# Mutating a minibinder against translocator protein

Target, translocator protein from Euechinoidea (possibly a single domain): MSDYMKIAGAIFLPNLGGFASSMAQGPEKMAWYDTLKKPWWTPPKKAFAPVWTSLYAAMGYSSYLVWKDGGGFEGDAMVPLATYGASLALNWAWTPVFFGLHKMGLSVTIILAYSGMTCVNMALFYPINRTASMLLLPLLGWLSLASSINIYTWLNNRETKKE

Starting binder, 77 residues: DELEEEEKKLRRRKQLRKYMKELLKSAKRFIKILLEGEDEDDPEEEIEAMELMIKMIRLMIKMIKIAEELGDFPYYQ

A model of the two together, with the target as the first chain:
């Protein structure tokens, strides 16, 4: 397998998972979403696709650099890449939990866990490839914004039962 | 009328689910090729991986067009 195909595959796979996760929830998710009280700093709906496409591309290329410089799956890259794979599972799980199950509190837990795992990924990637670690910085920036939106939405749309 | 519009939306939702199934089937094969081809140079395997990726991109574009007609957007996170 050529290096060009390995790069293309590494970039494509996180995007594929994110796309499939989002589309599996169906279009009714938008009607439900529109009923929610959201913070004024929420990006327009159209912004999420290009942002996540770019972030997934950066993540994918980052994983390729770690794989290449860490000696493949049989070398020093195995633990960092396994941790990266686990973080992708958390990333892809957020959409079904928030949009499918309407469990906003659990979605906050997932996004915070994913943010923490992103920090762990950066720490594990850094000694193998400094650029690979730094490629994850924009993701942390976005996750800060996304977490604030998720938390606000959770707190302002939950059923208020004082018993 | 409103009945025809609802039937059209139902057909588009069924088509979207059909494309999703095709996408996931292609993805399973694509991932298998990438993992098994890590240490080997096989031109036939590489061509298959490229063809699967192109097929998946075409499916995703079709799904985006249908989703937009239904008011949906990918990567809503």
């Amino acid at each position: 397998m050529s290096d060009y195909m390995k790069i293309a595959g590494a970039i494509f796979l996180p995007n594929l998972g994110g796309f499939a996760s989002s589309m599996a929830q169906g279009p009714e998710k938008m009607a439900w979403y529109d009923t929610l009280k959201k913070p004024w700093w929420t990006p327009p709906k159209k912004a999420f696709a290009p942002v996540w496409t770019s972030l997934y591309a950066a993540m994918g290329y980052s994983s390729y650099l770690v794989w290449k410089d860490g000696g493949g799956f049989e070398g020093d890259a195995m633990v960092p890449l396994a941790t990266y794979g686990a973080s992708l599972a958390l990333n892809w799980a957020w959409t079904p939990v928030f949009f499918g199950l309407h469990k906003m509190g659990l979605s906050v837990t997932i996004i915070l866990a994913y943010s923490g795992m992103t920090c762990v990924n950066m720490a594990l990637f850094y000694p193998i490839n400094r650029t690979a670690s730094m490629l994850l910085l924009p993701l942390l920036g976005w996750l800060s914004l996304a977490s604030s939106i998720n938390i606000y939405t959770w707190l302002n749309n939950r059923e208020t039962k004082k018993e | 009328d409103e009945l025809e519009e609802e039937e059209k939306k139902l057909r588009r939702r069924k088509q979207l689910r059909k494309y999703m199934k095709e996408l996931l089937k292609s993805a399973k094969r694509f991932i298998k090729i990438l993992l098994e081809g890590e240490d080997e140079d096989d031109p036939e395997e590489e061509i298959e991986a490229m063809e699967l990726m192109i097929k998946m991109i075409r499916l995703m574009i079709k799904m985006i067009k249908i989703a937009e007609e239904l008011g949906d957007f990918p990567y809503y996170q």

The binder's two helices lie along a largely hydrophobic helical face of the target that includes Met5, Phe12, Leu13, Leu16, Phe19 and Met23. Target Met1, Ser2, Lys6 and Trp67 mark one end of the site, while target Glu28 and Lys29 form salt bridges at the other.

All structures and binding effects here are computed, not measured. Each mutant is made from, and compared with, the best design so far.

## 1. What does D41N do?

Result: It is predicted to be neutral and is not kept. Binder loop residue Asp41 only grazes target Met1, and Asn41 stays just as peripheral to Met1 and Ser2, so the charge seems to matter little.

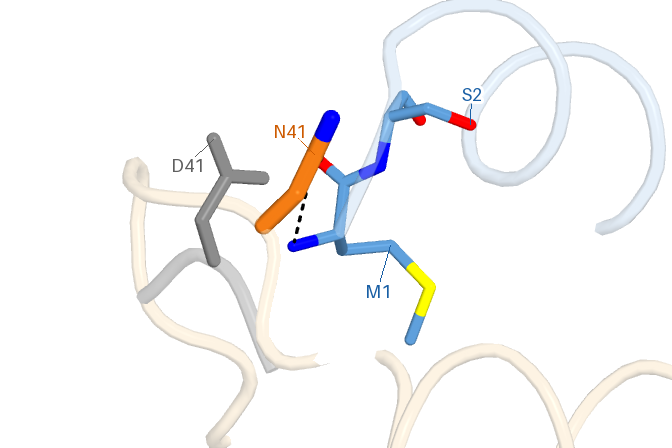
D41N near target Met1 and Ser2, with the old side chain gray, the new one orange and target residues blue. The close-ups each come from a single predicted structure, whose polar contacts are dashed; the text follows the consensus of the predictions, so the two can differ.

## 2. How does I31L + Q77E fare?

Result: It comes out far behind in the prediction. In the binder's first helix, Leu31 loses most of isoleucine's contact with target Leu13. At the binder's tail, Glu77 gives up glutamine's packing against target Trp94. Either loss could be responsible.

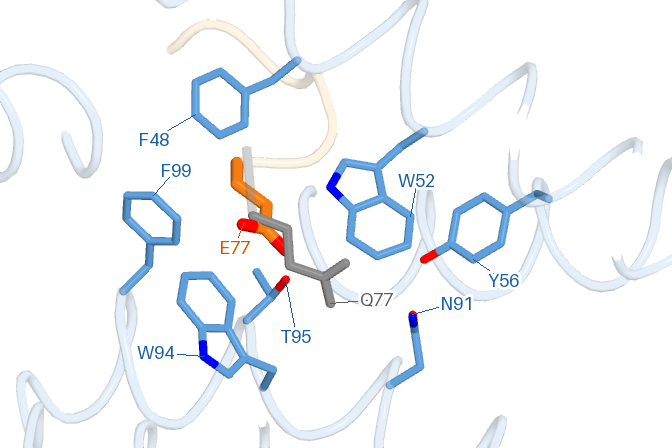
Q77E among target Phe48, Trp52, Trp94 and Thr95.

## 3. What is the effect of E38L?

Result: It is predicted to be beneficial and is carried forward. Binder Glu38, at the end of the first helix, hydrogen-bonds with target Lys6 and Trp67 and rests against the latter. Leu38 trades those bonds for packing against target Lys6, Trp67 and Phe73, an aromatic-rich patch that probably suits a nonpolar side chain. Binder Gly37 also gains a backbone hydrogen bond with target Met1.

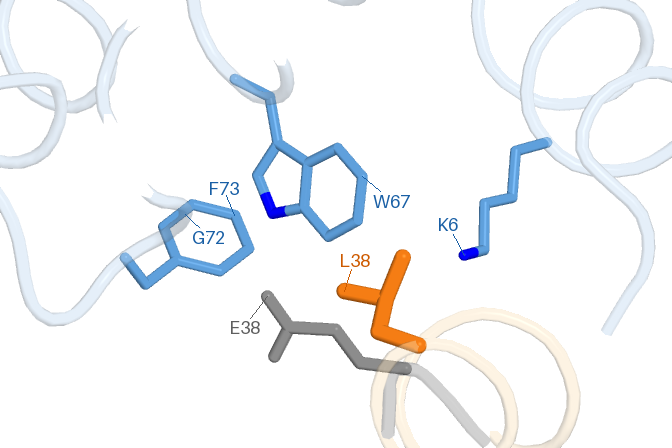
E38L beside target Lys6, Trp67 and Phe73.

## 4. What happens with L35F?

Result: It scores level with the best design so far and is set aside. Binder Leu35, in the first helix, has no stable target contact, whereas Phe35 reaches target Phe73. An added contact does not guarantee a predicted gain.

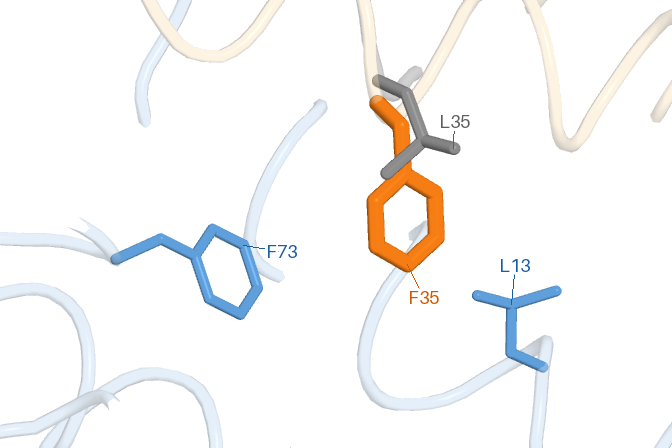
L35F with target Leu13 and Phe73.

## 5. How does F73L compare?

Result: It scores below the best design so far. The binder's own Phe73, in its tail loop, lies against target Met30, Lys45 and Lys46, while Leu73 merely brushes Met30. That lost packing may matter in this design, but does not establish that the position needs a ring.

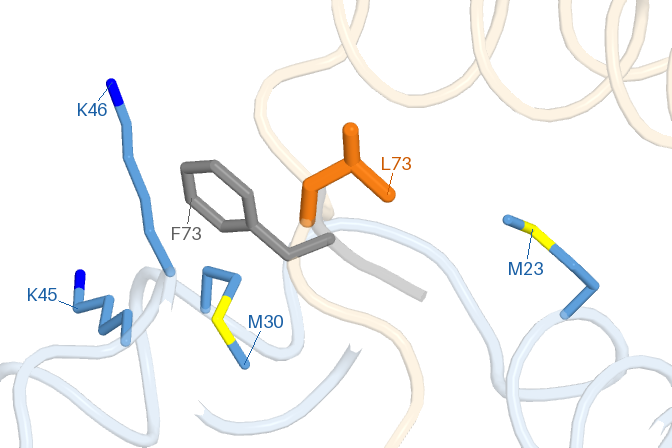
F73L near target Met30, Lys45 and Lys46.

## 6. What does L23F + E40G do?

Result: The pair is predicted to be deleterious. Binder Phe23, in the first helix, meets target Leu16 and Phe19 as leucine does, and loop residue Gly40 keeps the backbone bond to target Met1. However, binder Phe30 and Leu34 lose target Leu13, suggesting that added bulk or loop flexibility shifts the helix.

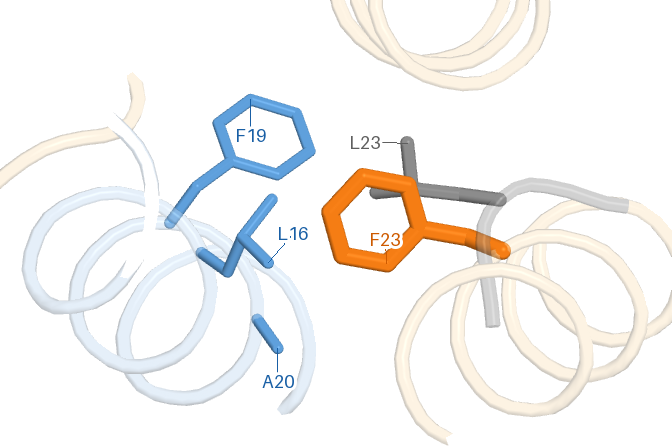
L23F beside target Leu16, Phe19 and Ala20.

## 7. How does D72P + Y75F fare?

Result: It scores far below the best design so far. In the binder's tail, Pro72 cannot make aspartate's salt bridge to target Lys29. Binder Phe75, lacking tyrosine's hydroxyl, loses the hydrogen bonds to target Asn15 and moves from around Phe19 toward Tyr33, Phe48 and Phe99. The two effects cannot be separated.

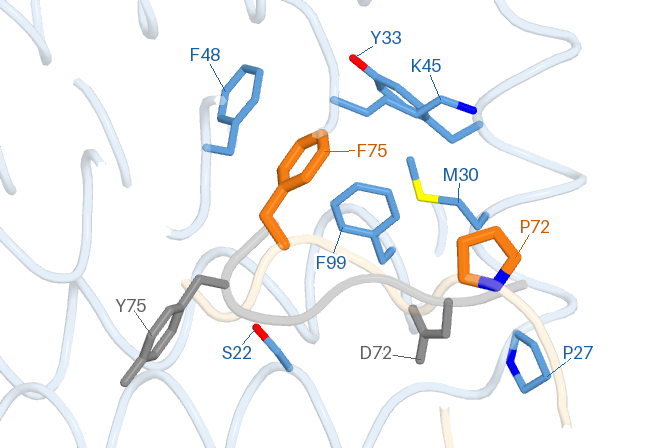
D72P + Y75F with target Pro27, Met30, Tyr33, Phe48 and Phe99.

## 8. What follows from R13K + E46F?

Result: The pair is predicted to be strongly deleterious. Binder Arg13, in the first helix, forms a salt bridge with target Glu28. Binder Glu46, in the second, hydrogen-bonds to target Ser2, which a phenylalanine side chain cannot do. The mutant cannot be placed reliably on the target, so its contacts are unknown.

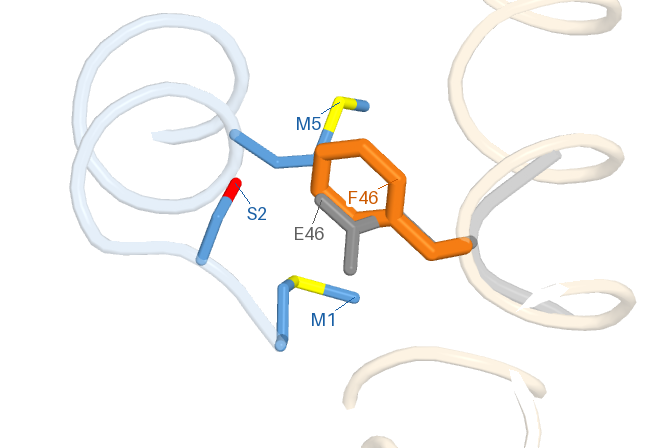
E46F overlaid on the earlier design's pose, near target Met1, Ser2 and Met5.

## 9. What is the effect of I33V + D72F?

Result: The prediction is essentially unchanged, and neither mutation is kept. Binder position 33, in the first helix, only skims target Met1 either way. Binder Phe72 loses the salt bridge to target Lys29 but lies against Met23, Gly26 and Pro27, which may compensate.

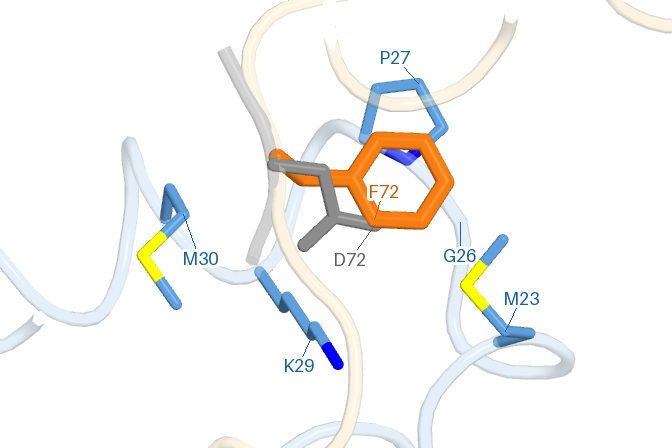
D72F among target Met23, Gly26, Pro27 and Lys29.

## 10. How does F30I + Y75F compare?

Result: This mutant falls far behind in the prediction. Binder Phe30, in the first helix, covers target Met5, Gly9, Phe12 and Leu13, while the shorter Ile30 holds no lasting contact. Binder Phe75 again leaves target Asn15. Both are plausible causes, and neither is tested alone.

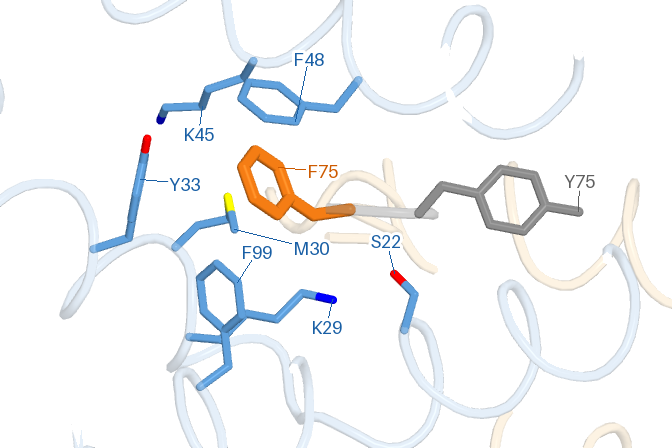
Y75F near target Ser22, Tyr33, Phe48 and Phe99.

## 11. What happens with G37F + E46P?

Result: It scores far below the best design so far. Before mutation, binder Gly37 and Glu46 hydrogen-bond to target Met1 and Ser2, respectively. Proline may distort the second helix and phenylalanine may crowd the end of the first, but there is no trustworthy modelled arrangement to confirm either idea.

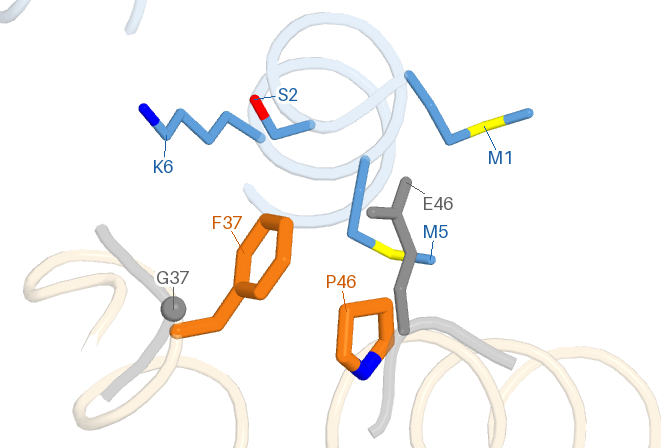
G37F + E46P with target Met1, Ser2, Met5 and Lys6.

## 12. What does M60F + F73D do?

Result: A strongly deleterious effect is predicted. In the binder's second helix, Phe60 keeps methionine's contacts with target Phe12 and Phe19 and adds Leu16. Binder Asp73 loses the ring's packing on target Met30, Lys45 and Lys46, and other binder residues lose target Leu13 and Met23. Either mutation could be unsettling the fit.

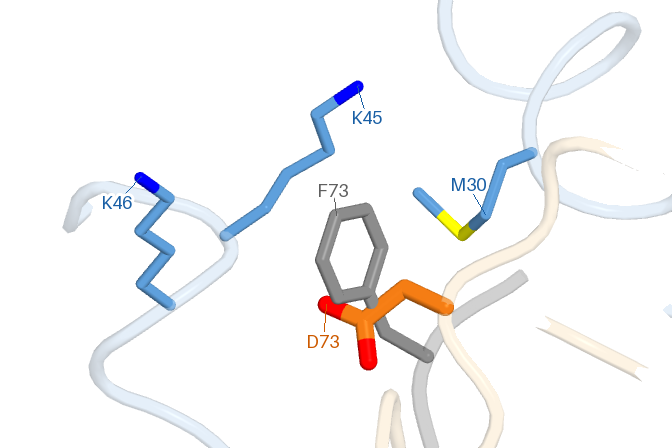
F73D near target Met30, Lys45 and Lys46.

## 13. How does I64M + A67Q fare?

Result: It comes out behind in the prediction. These positions in the binder's second helix still touch target Phe19 and Met23, respectively. Elsewhere, binder Met20 loses target Ala24 and binder Asp72 loses its salt bridge, but the local contacts offer no clear explanation.

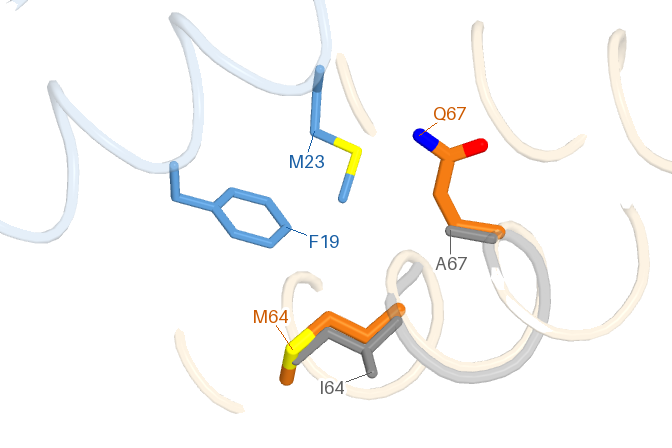
I64M + A67Q beside target Phe19 and Met23.

## 14. What follows from M53E + G71E?

Result: The pair scores far below the best design so far. Binder Met53, in the second helix, sits against target Ala8 and Phe12, and Glu53 retains only Phe12. Binder loop position 71 hardly reaches target Met30 either way. Placing a charge on the hydrophobic face is the likelier cause, though it is not isolated.

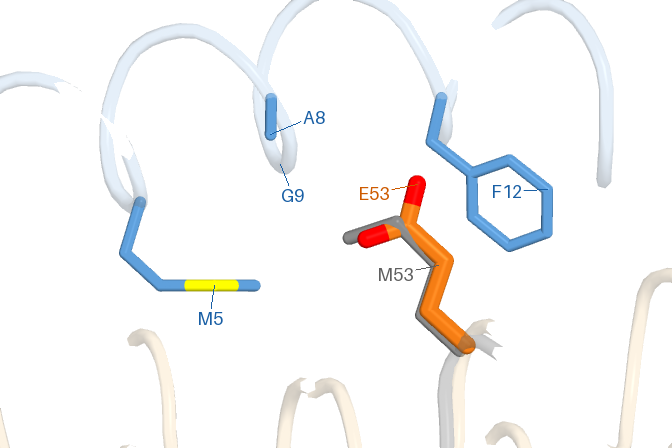
M53E with target Met5, Ala8, Gly9 and Phe12.

## 15. How does L34W + E40S compare?

Result: It comes out ahead in the prediction, and both mutations are carried forward. Binder Leu34, in the first helix, touches target Met1, Gly9 and Leu13. Trp34 adds Lys6, Ala10 and a hydrogen bond to the Met5 backbone, the small target Gly9 and Ala10 probably leaving room for its broad ring. Binder Ser40 preserves the backbone bond to target Met1. The contacts point to tryptophan, but serine may contribute.

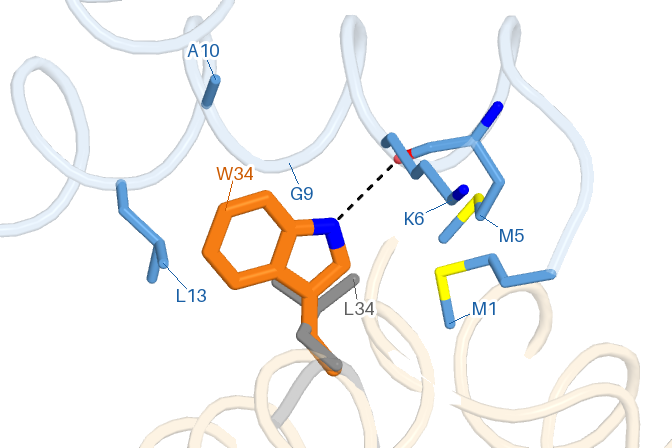
L34W among target Met1, Met5, Lys6, Gly9, Ala10 and Leu13.

## 16. What is the effect of F73S?

Result: It is predicted to be neutral and is not kept. Binder Ser73 gives up the ring's packing against target Lys45 and Lys46 at no apparent cost. The contacts do not explain why serine is tolerated here when leucine, in an earlier design, is not.

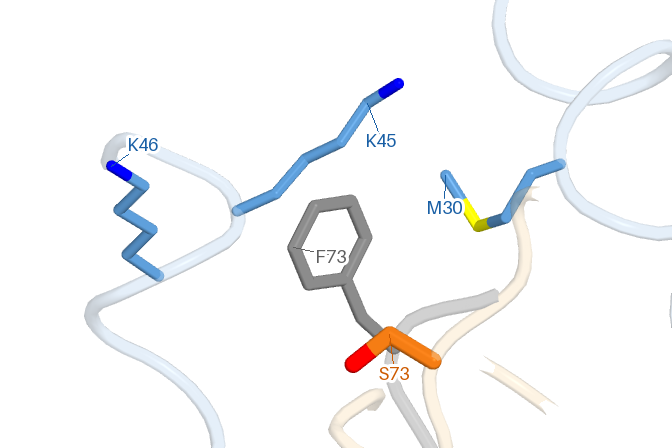
F73S near target Met30, Lys45 and Lys46.

## 17. What happens with I64A + D72E?

Result: It comes out about even in the prediction and is set aside. Binder Ala64 loses most of isoleucine's contact with target Phe19. Binder Glu72 keeps the salt bridge to target Lys29 and adds a hydrogen bond to the Met30 backbone. The effects may be small or may cancel.

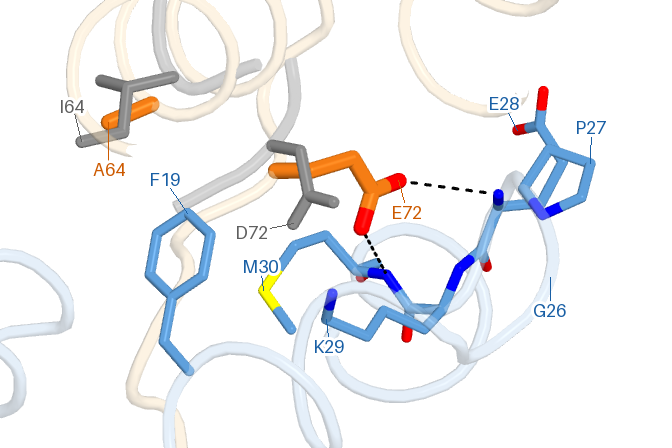
I64A + D72E with target Phe19, Lys29 and Met30.

## The resulting design

The best design overall carries L34W + E38L + E40S. It comes out far ahead of the start in the prediction, with a confidently modelled interface.

Final sequence: DELEEEEKKLRRRKQLRKYMKELLKSAKRFIKIWLEGLDSDDPEEEIEAMELMIKMIRLMIKMIKIAEELGDFPYYQ

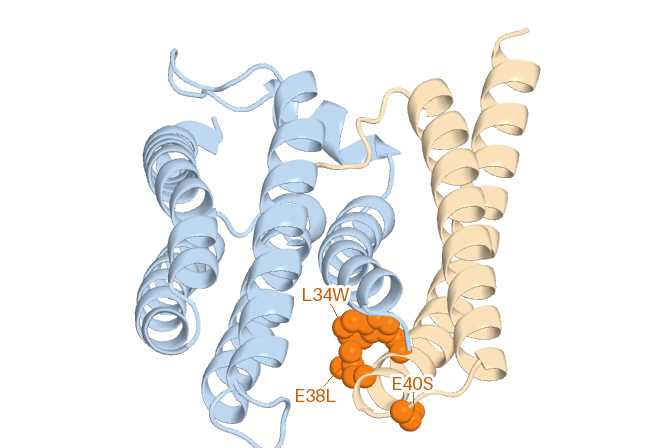
The final complex, with the target pale blue, the binder pale orange and the side chains of L34W + E38L + E40S as orange spheres.

## What this target wants from a binder

The predictions favor nonpolar coverage of the target's face from Met5 to Met23, supplied by binder residues including Met20, Leu23, Phe30, Met53 and Met60. The clearest preference is for leucine over glutamate at binder position 38, beside target Trp67 and Phe73. Tryptophan at binder position 34, lying over target Gly9 and Ala10, is favored together with serine at 40.

At the edges, the predictions support keeping binder Glu46 for its hydrogen bonds and tyrosine at 75, although both are changed only in double mutants. Binder positions 41, 72 and 73 tolerate some substitutions.

The changes to avoid, judging from paired mutations, are charge at binder position 53, a smaller side chain at 30, proline at 46 or 72, and extra bulk at 23, 60 or 67.